# Mutating a minibinder against glycine cleavage system H protein

The starting design was a 69-residue, three-helix minibinder that rested its first and third helices against a bacterial glycine cleavage system H protein.

Target sequence: MSIPQELYYTKDHEWLRKEGDEVVIGITRFAADQLGDVVFVELPQVEDTLQMGGTFGVVESVKAASDLFSPITGQVIATNPDLAEAPELVNEDPYGKGWMLRLKPEDPAQMDALLTAQAYTAWLETCSSFAVRFGQNLTL

Starting sequence: PGRFVRAFIRYLRRLLRKRPDLSERQRERIRRRIRIAEEHAEEFEDDSREFRRFLLRRVRRILEEEEEQ

Structure prediction before any mutation:
């Protein structure tokens, strides 16, 4: 699984790309793959203020729904208008056309608490190892 | 109709186009879900998470029936 090396990540499978004094946020390919076909994405409104670790929206698939958590505290500058009519972009291009929102960070130093690509890769390996160890008898 | 109902119908129509492997029974059941959603679109103003999951679980069951065979 390709993990873009220039992004920051959360343990909840959101990614963050720094673009000047703003950031772009979406979910990882791992998260999109776990969801399957994305049908609906509920996003905040422009000018909403989000808190680091707080929910900002919901992604719905045939298999599951998942809350979306903001990697940082900031104000919503934009949301991806294409996701209303083409939510499958989240599956098809999670790091590009499947982007979800753009924020103006309140405190850019919060990015120091996020995972690097290497740390996120290690986190994914921990999640996979746990499931494999109990896969035979797990009640998931 | 609300945002979710439009997205739901759009997804089901896309599913019929993009999944040639679906059985005719699955296709008929999906078409029925589309027809119901269209006929009741104004009643689907409730955009609650519970309602969205209710509708999507019905589609999941349609898709999974053929995987079990």
């Amino acid at each position: 699984m390709s993990i873009p090396q220039e992004l920051y990540y959360t343990k909840d499978h959101e990614w963050l790309r720094k673009e000047g004094d703003e950031v772009v946020i979406g979910i990882t390919r791992f998260a999109a793959d776990q969801l399957g076909d994305v049908v609906f994405v509920e996003l905040p409104q422009v000018e909403d203020t989000l808190q680091m670790g707080g929910t900002f929206g919901v992604v719905e698939s045939v298999k599951a729904a998942s809350d979306l958590f903001s990697p940082i505290t900031g104000q919503v500058i934009a949301t991806n208008p294409d996701l209303a009519e083409a939510p499958e972009l989240v599956n098809e291009d999670p790091y590009g056309k499947g982007w979800m929102l753009r924020l103006k960070p309140e405190d850019p130093a919060q990015m120091d608490a996020l995972l690097t690509a290497q740390a996120y890769t290690a986190w994914l390996e921990t999640c996979s190892s746990f499931a494999v160890r109990f896969g035979q008898n797990l009640t998931l | 109709p609300g945002r979710f109902v439009r997205a739901f119908i759009r997804y089901l129509r896309r599913l019929l186009r993009k999944r040639p492997d679906l059985s005719e029974r699955q296709r008929e059941r999906i078409r029925r879900r589309i027809r119901i959603a269209e006929e009741h679109a104004e009643e689907f103003e409730d955009d609650s998470r519970e309602f969205r999951r209710f509708l999507l679980r019905r589609v999941r069951r349609i898709l999974e029936e053929e995987e079990e065979q």

All structures and binding outcomes described here were computed, not measured.

From helix 1, Phe4 lay against target Phe40, Tyr11 met target Asp37, Val39 and Val62, and Arg10 and Arg14 reached an acidic helical stretch. From helix 3, Arg49, Arg52 and Arg53 paired with carboxylates on the target's strands, while Leu56 and Arg60 converged on target Val62. Each mutant was made from, and compared with, the best design so far, called the working design.

## 1. p.Pro1Met

Binder Pro1, at the amino terminus, had no lasting contact with the target. What p.Pro1Met did, basically, was leave predicted binding about as it was. Methionine found no partner either, which probably explains the indifference, and proline stayed.

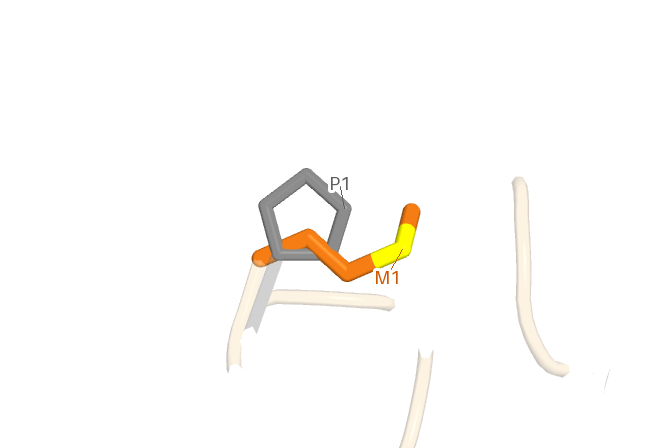
The p.Pro1Met site, with the old side chain gray and the new one orange; target residues, blue in close-ups, are too distant to appear. Here and below, any dashes link polar atoms that lie close in one sampled model; a bond that most other predictions lack is treated as absent in the text.

## 2. p.His40Asn + p.Arg60Gln + p.Glu65Gln

Binder Arg60 leaned on target Val62 and Lys63 and hydrogen-bonded to the Lys63 backbone; His40 in helix 2 and Glu65 in the tail had no steady target partners. The variant showed poorer predicted binding and was dropped. Gln60 kept only Val62, but the decline could not be assigned to any one mutation.

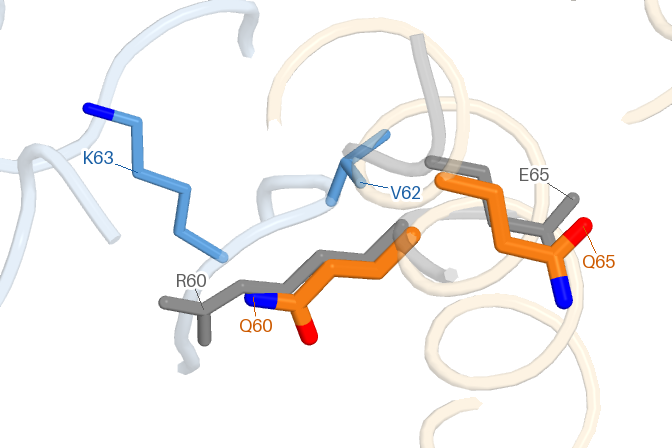
Mutations p.Arg60Gln + p.Glu65Gln, with target Val62 and Lys63.

## 3. p.Ala37Leu + p.Arg60Gln

Binder Ala37 lay off the interface in helix 2, while Arg60 met target Val62 and Lys63. With both mutations installed, the binder proved far inferior in prediction. No reliable bound arrangement emerged. The larger leucine may have crowded the binder's own helices, though it was not tested alone.

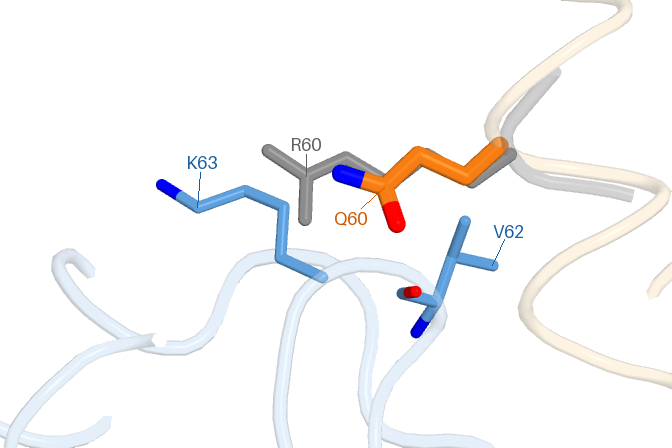
Mutation p.Arg60Gln, with target Val62 and Lys63.

## 4. p.Asp47Leu + p.Arg49Met

Binder Asp47, in a loop, grazed target Phe40, and Arg49 formed a salt bridge with target Asp67. The variant was predicted to bind far less avidly than the working design. Its placement was uncertain. Replacing two charged residues with hydrophobic ones might have unsettled the entry into helix 3.

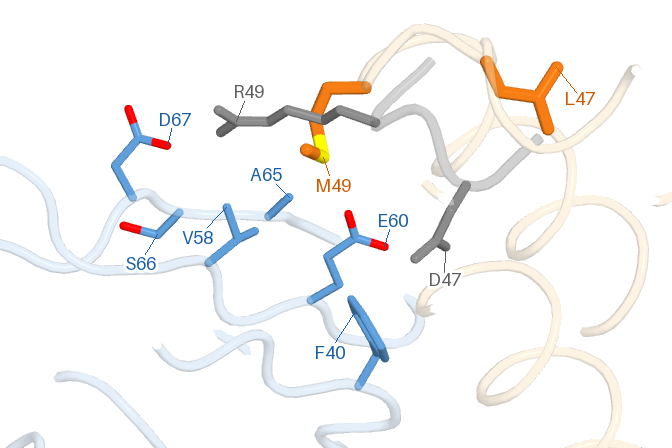
Mutations p.Asp47Leu + p.Arg49Met, with target residues including Phe40, Glu60 and Asp67.

## 5. p.Arg6Lys + p.Arg14Lys + p.Phe44Leu

Of these binder residues, only Arg14 steadily engaged the target, bridging Glu88 and Glu92. What the mutations did, basically, was reduce predicted binding. Lys14 held Glu88 but lost Glu92. Lysine's compact amine may span neighbouring carboxylates less well than arginine's broad guanidinium, although the other mutations could have contributed.

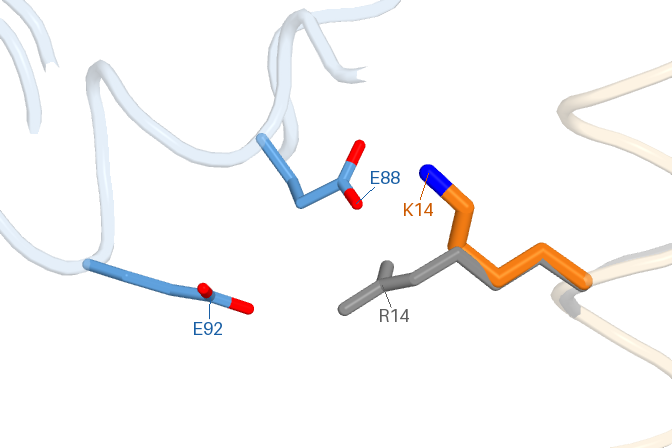
Mutation p.Arg14Lys, with target Glu88 and Glu92.

## 6. p.Ile30Phe

Binder Ile30, in helix 2, made no regular target contact. The variant showed much poorer computed binding. Phe30 also stayed off the target, while binder Val59 gained contact with target Val62. These contacts did not explain the loss; perhaps the ring disturbed packing within the binder.

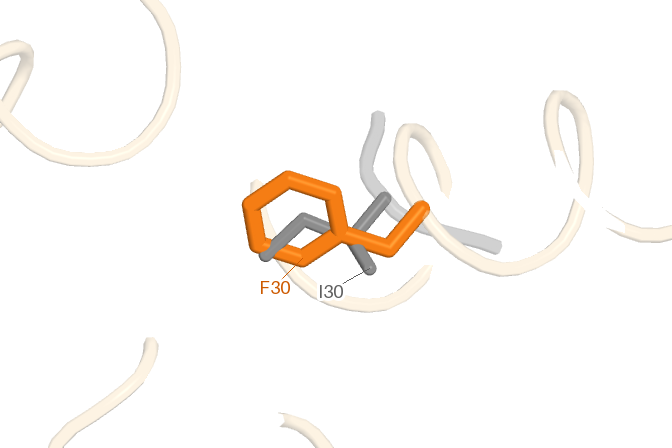
The p.Ile30Phe site, with no target residue near enough to draw.

## 7. p.Arg14Asn

Binder Arg14 lay along target Glu88 and formed salt bridges with it and Glu92. With p.Arg14Asn installed, the binder was predicted to be inferior. The short, neutral asparagine held neither glutamate. This lone mutation suggested that the acidic patch rewarded a long, positively charged side chain.

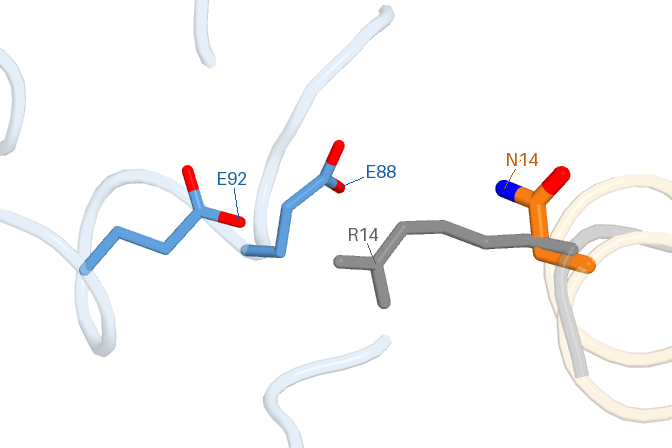
Mutation p.Arg14Asn, with target Glu88 and Glu92.

## 8. p.Ala7Arg + p.Arg14Ser + p.Arg60Ser

Binder Ala7 brushed target Val39 and Phe40, Arg14 paired with Glu88 and Glu92, and Arg60 met Val62 and Lys63. The variant was expected to bind far less avidly than the working design. It could not be placed reliably. Serine at 14 presumably gave up the salt bridges, and arginine at 7 may have been too bulky for the hydrophobic patch.

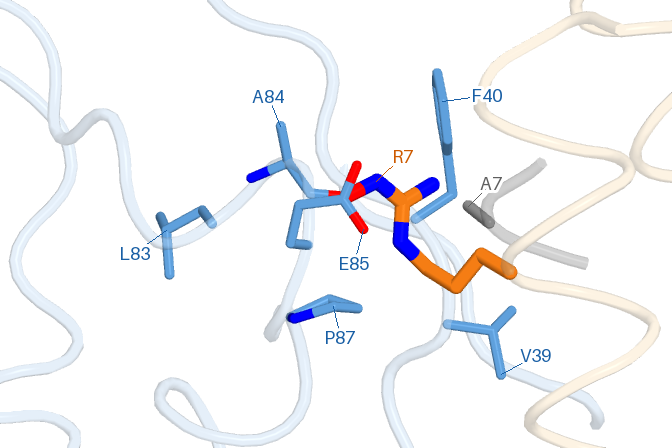
Mutation p.Ala7Arg, with target residues including Val39, Phe40 and Glu85.

## 9. p.Arg10Lys + p.Arg52Leu

Binder Arg10 hydrogen-bonded to the backbone of target Ala84 and Glu85; Arg52 rested on target Phe40 and bridged Glu42 and Glu60. What the pair did was sharply reduce predicted binding. No trustworthy complex resulted. Leucine cannot form salt bridges, a plausible cause, though lysine may also have served the backbone poorly.

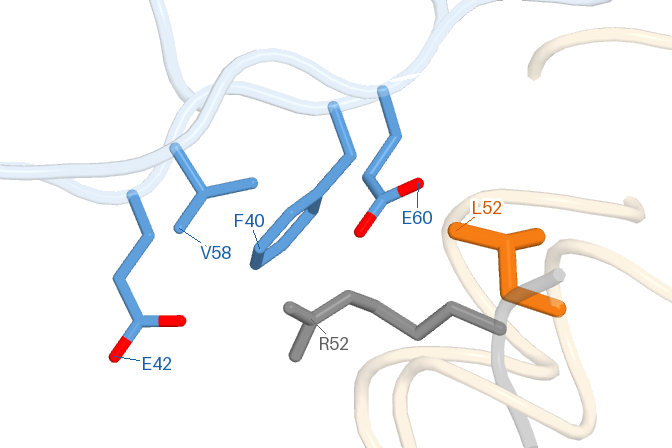
Mutation p.Arg52Leu, with target Phe40, Glu42, Val58 and Glu60.

## 10. p.Arg33Leu

Binder Arg33, in helix 2, had no stable partner on the target. The variant showed better predicted binding and became the working design. Leu33 also stayed clear of the target, and binder Arg10 lost its hydrogen bond to target Glu85. The contacts did not account for the gain; leucine may have steadied the helical bundle.

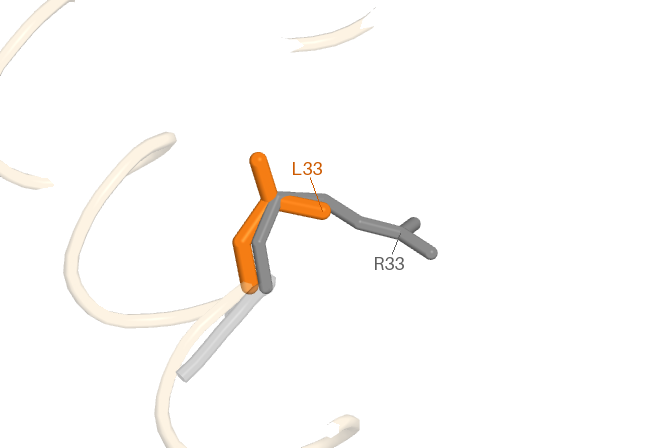
The p.Arg33Leu site, with no target residue within drawing range.

## 11. p.Phe8Val + p.Arg32Glu

Binder Phe8, in helix 1, skimmed target Val39, and Arg32 lay off the interface in helix 2. With both mutations installed, the binder proved superior in prediction, and both were carried forward.

Val8 still only skimmed Val39. Elsewhere, binder Phe4 and Leu56 gained target Glu60, binder Ala7 settled against target Phe40, and Leu56 left target Val62. A smaller residue at 8 may have let the helices reseat, though its share was not isolated.

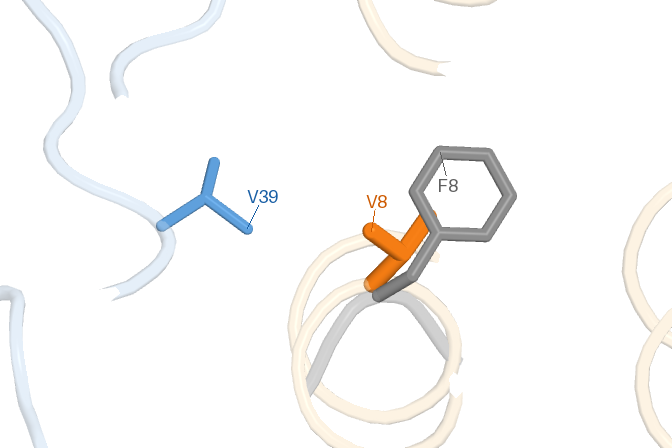
Mutation p.Phe8Val, with target Val39.

## 12. p.Arg29Glu + p.Glu45Asn + p.Arg60Gln

Binder Arg60 now touched target Val62, Lys63 and Leu140; Arg29 in helix 2 and Glu45 in a loop had no steady target contacts. The variant was predicted to bind more avidly than the working design and replaced it.

Gln60 kept Val62 and Lys63, and binder Asp47 came near target Glu42, a normally unfavorable meeting of like charges. The contacts offered no clear reason for the gain. Glutamine's presence here suggested that mutants 2 and 3 had suffered from their other mutations or their different background.

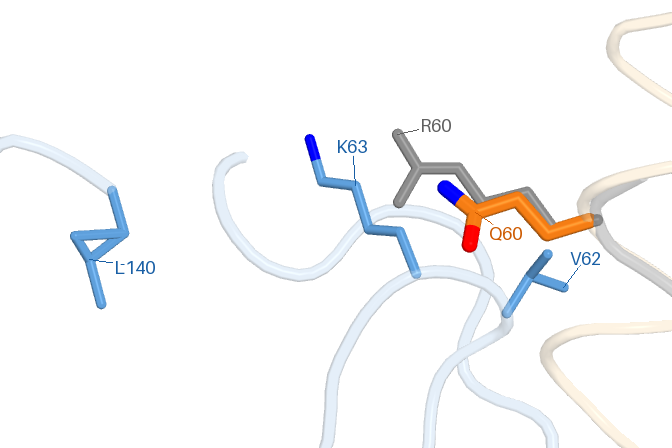
Mutation p.Arg60Gln, with target Val62, Lys63 and Leu140.

## 13. p.Pro1Met + p.Gln60Glu + p.Glu68Asn

Binder Gln60 lay against target Val62 and Lys63, while Pro1 and Glu68 sat uninvolved near the chain ends. The net effect was to leave predicted binding about as it was, and none was kept. Glu60 touched only Val62, forming no salt bridge with Lys63, and binder Ala7 lost target Val39. Position 60 seemed not to need a particular charge.

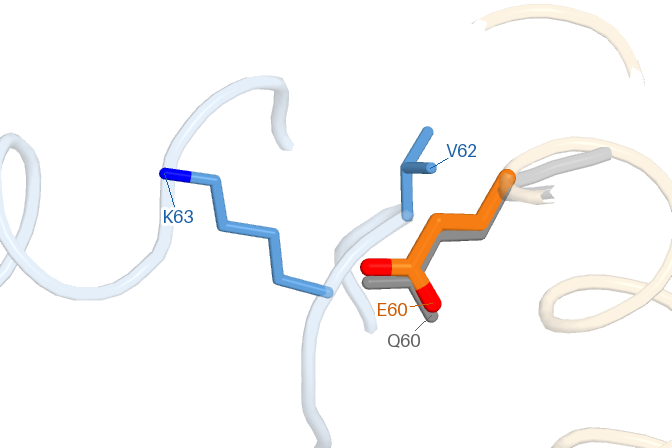
Mutation p.Gln60Glu, with target Val62 and Lys63.

## 14. p.Arg49Lys

By this stage, binder Arg49 only grazed target Asp67. The variant showed essentially unchanged predicted binding, so arginine stayed. Lys49 had no lasting target contact, and losing so marginal an interaction apparently cost little.

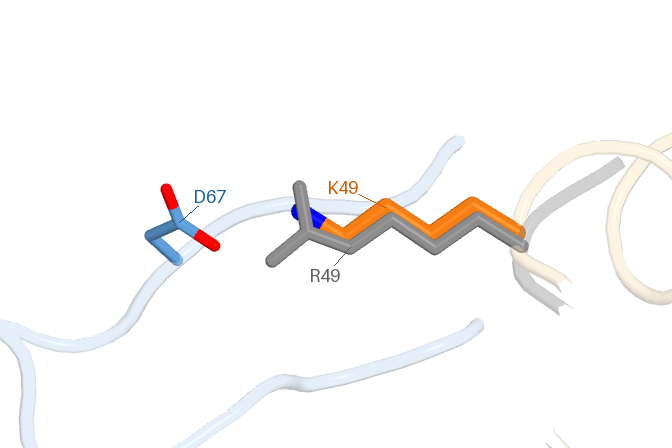
Mutation p.Arg49Lys, with target Asp67.

## 15. p.Val59Trp + p.Gln60Phe

Binder Val59 and Gln60 both rested on target Val62, with Gln60 also reaching Lys63. With the two aromatics installed, the binder was computed to be far inferior. No dependable binding mode was found. The rings may have been too large for the space between helix 3 and this target loop.

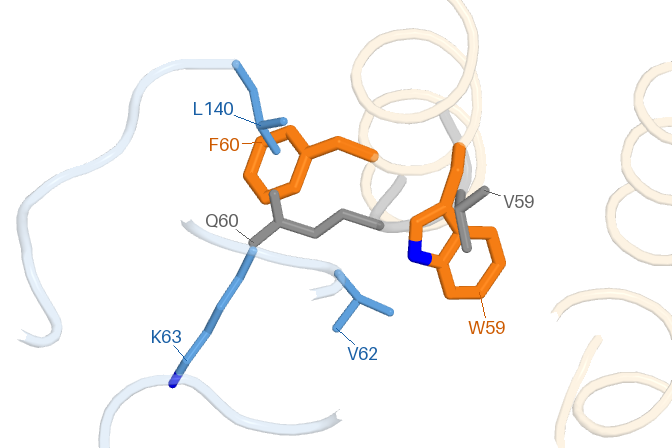
Mutations p.Val59Trp + p.Gln60Phe, with target Val62, Lys63 and Leu140.

## 16. p.Arg3Trp + p.Arg10His

Binder Arg3 lay on target Phe40 and paired with Glu42; Arg10 bonded to the backbone of target Ala84 and leaned on Glu85. The variant was expected to bind far less avidly than the working design.

Trp3 kept Phe40 without the salt bridge, and His10 bonded to the Glu85 backbone instead. Binder Ala7 and Arg52 lost target Val39 and Phe40, respectively. These losses probably outweighed any relief from binder Asp47 parting from target Glu42.

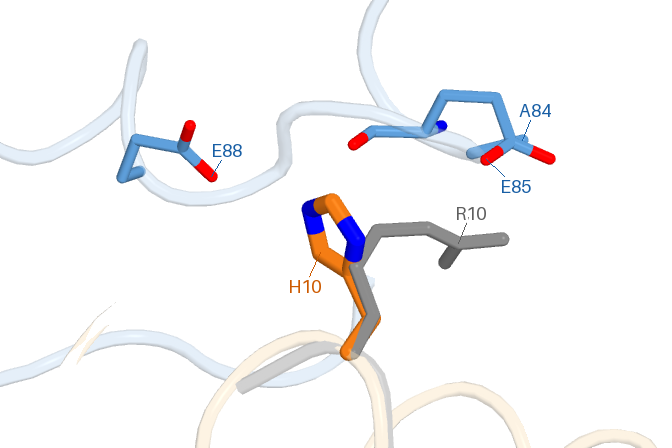
Mutation p.Arg10His, with target Ala84, Glu85 and Glu88.

## 17. p.Val8Met + p.Arg14Lys + p.Val59Trp

Binder Val8 brushed target Val39, Arg14 bridged Glu88 and Glu92, and Val59 touched Val62. What the mutations did, basically, was greatly reduce predicted binding. The complex was too uncertain to interpret. Lys14 and Trp59 had each appeared in an earlier losing mutant, making both suspects, though neither was tested alone.

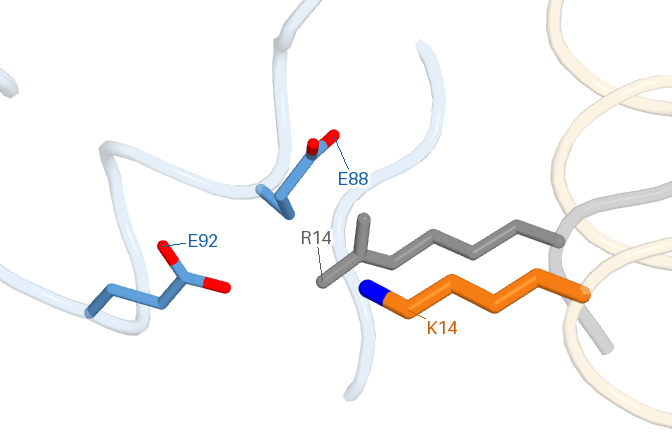
Mutation p.Arg14Lys, with target Glu88 and Glu92.

## The final design and what the target wants

The best design was mutant 12, carrying p.Phe8Val + p.Arg29Glu + p.Arg32Glu + p.Arg33Leu + p.Glu45Asn + p.Arg60Gln. Its predicted binding was far better than the starting design's, and its interface was modelled with confidence.

Final sequence: PGRFVRAVIRYLRRLLRKRPDLSERQREEIRELIRIAEEHAEEFNDDSREFRRFLLRRVQRILEEEEEQ

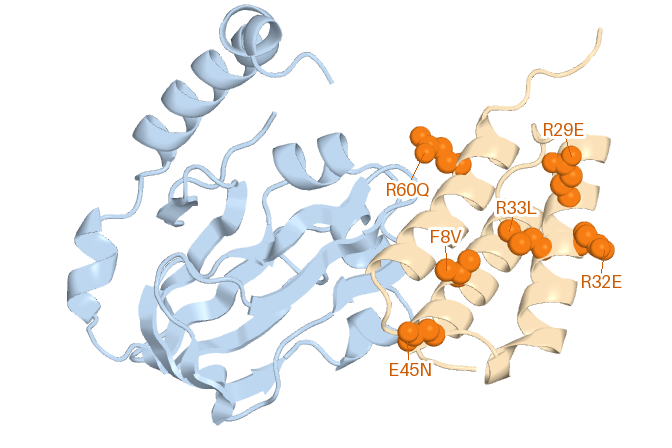
The final complex, with the target pale blue, the binder pale orange and side chains that differ from the start as orange spheres.

The predictions favored a hydrophobic center bordered by arginines. Binder Phe4, Ala7, Tyr11, Leu56 and Val59 covered target Val39, Phe40 and Val62, with Tyr11 also hydrogen-bonding to target Asp37. Around them, binder Arg3, Arg52 and Arg53 engaged the target's Glu42 and Glu60 patch, Arg10 held its Ala84 backbone, and Arg14 bridged its Glu88 and Glu92. Of these binder residues, only Arg14 was mutated alone; the others were supported by modelled contacts or combined mutations.

Binder position 49 tolerated lysine, and position 60 accepted glutamine or glutamate. The predicted gains came with valine at 8 and fewer arginines in helix 2, away from the target. The predictions argued against replacing the arginines at 3, 10, 14 and 52, making 47 and 49 hydrophobic together, or adding bulk at 7, 30, 37, 59 and 60.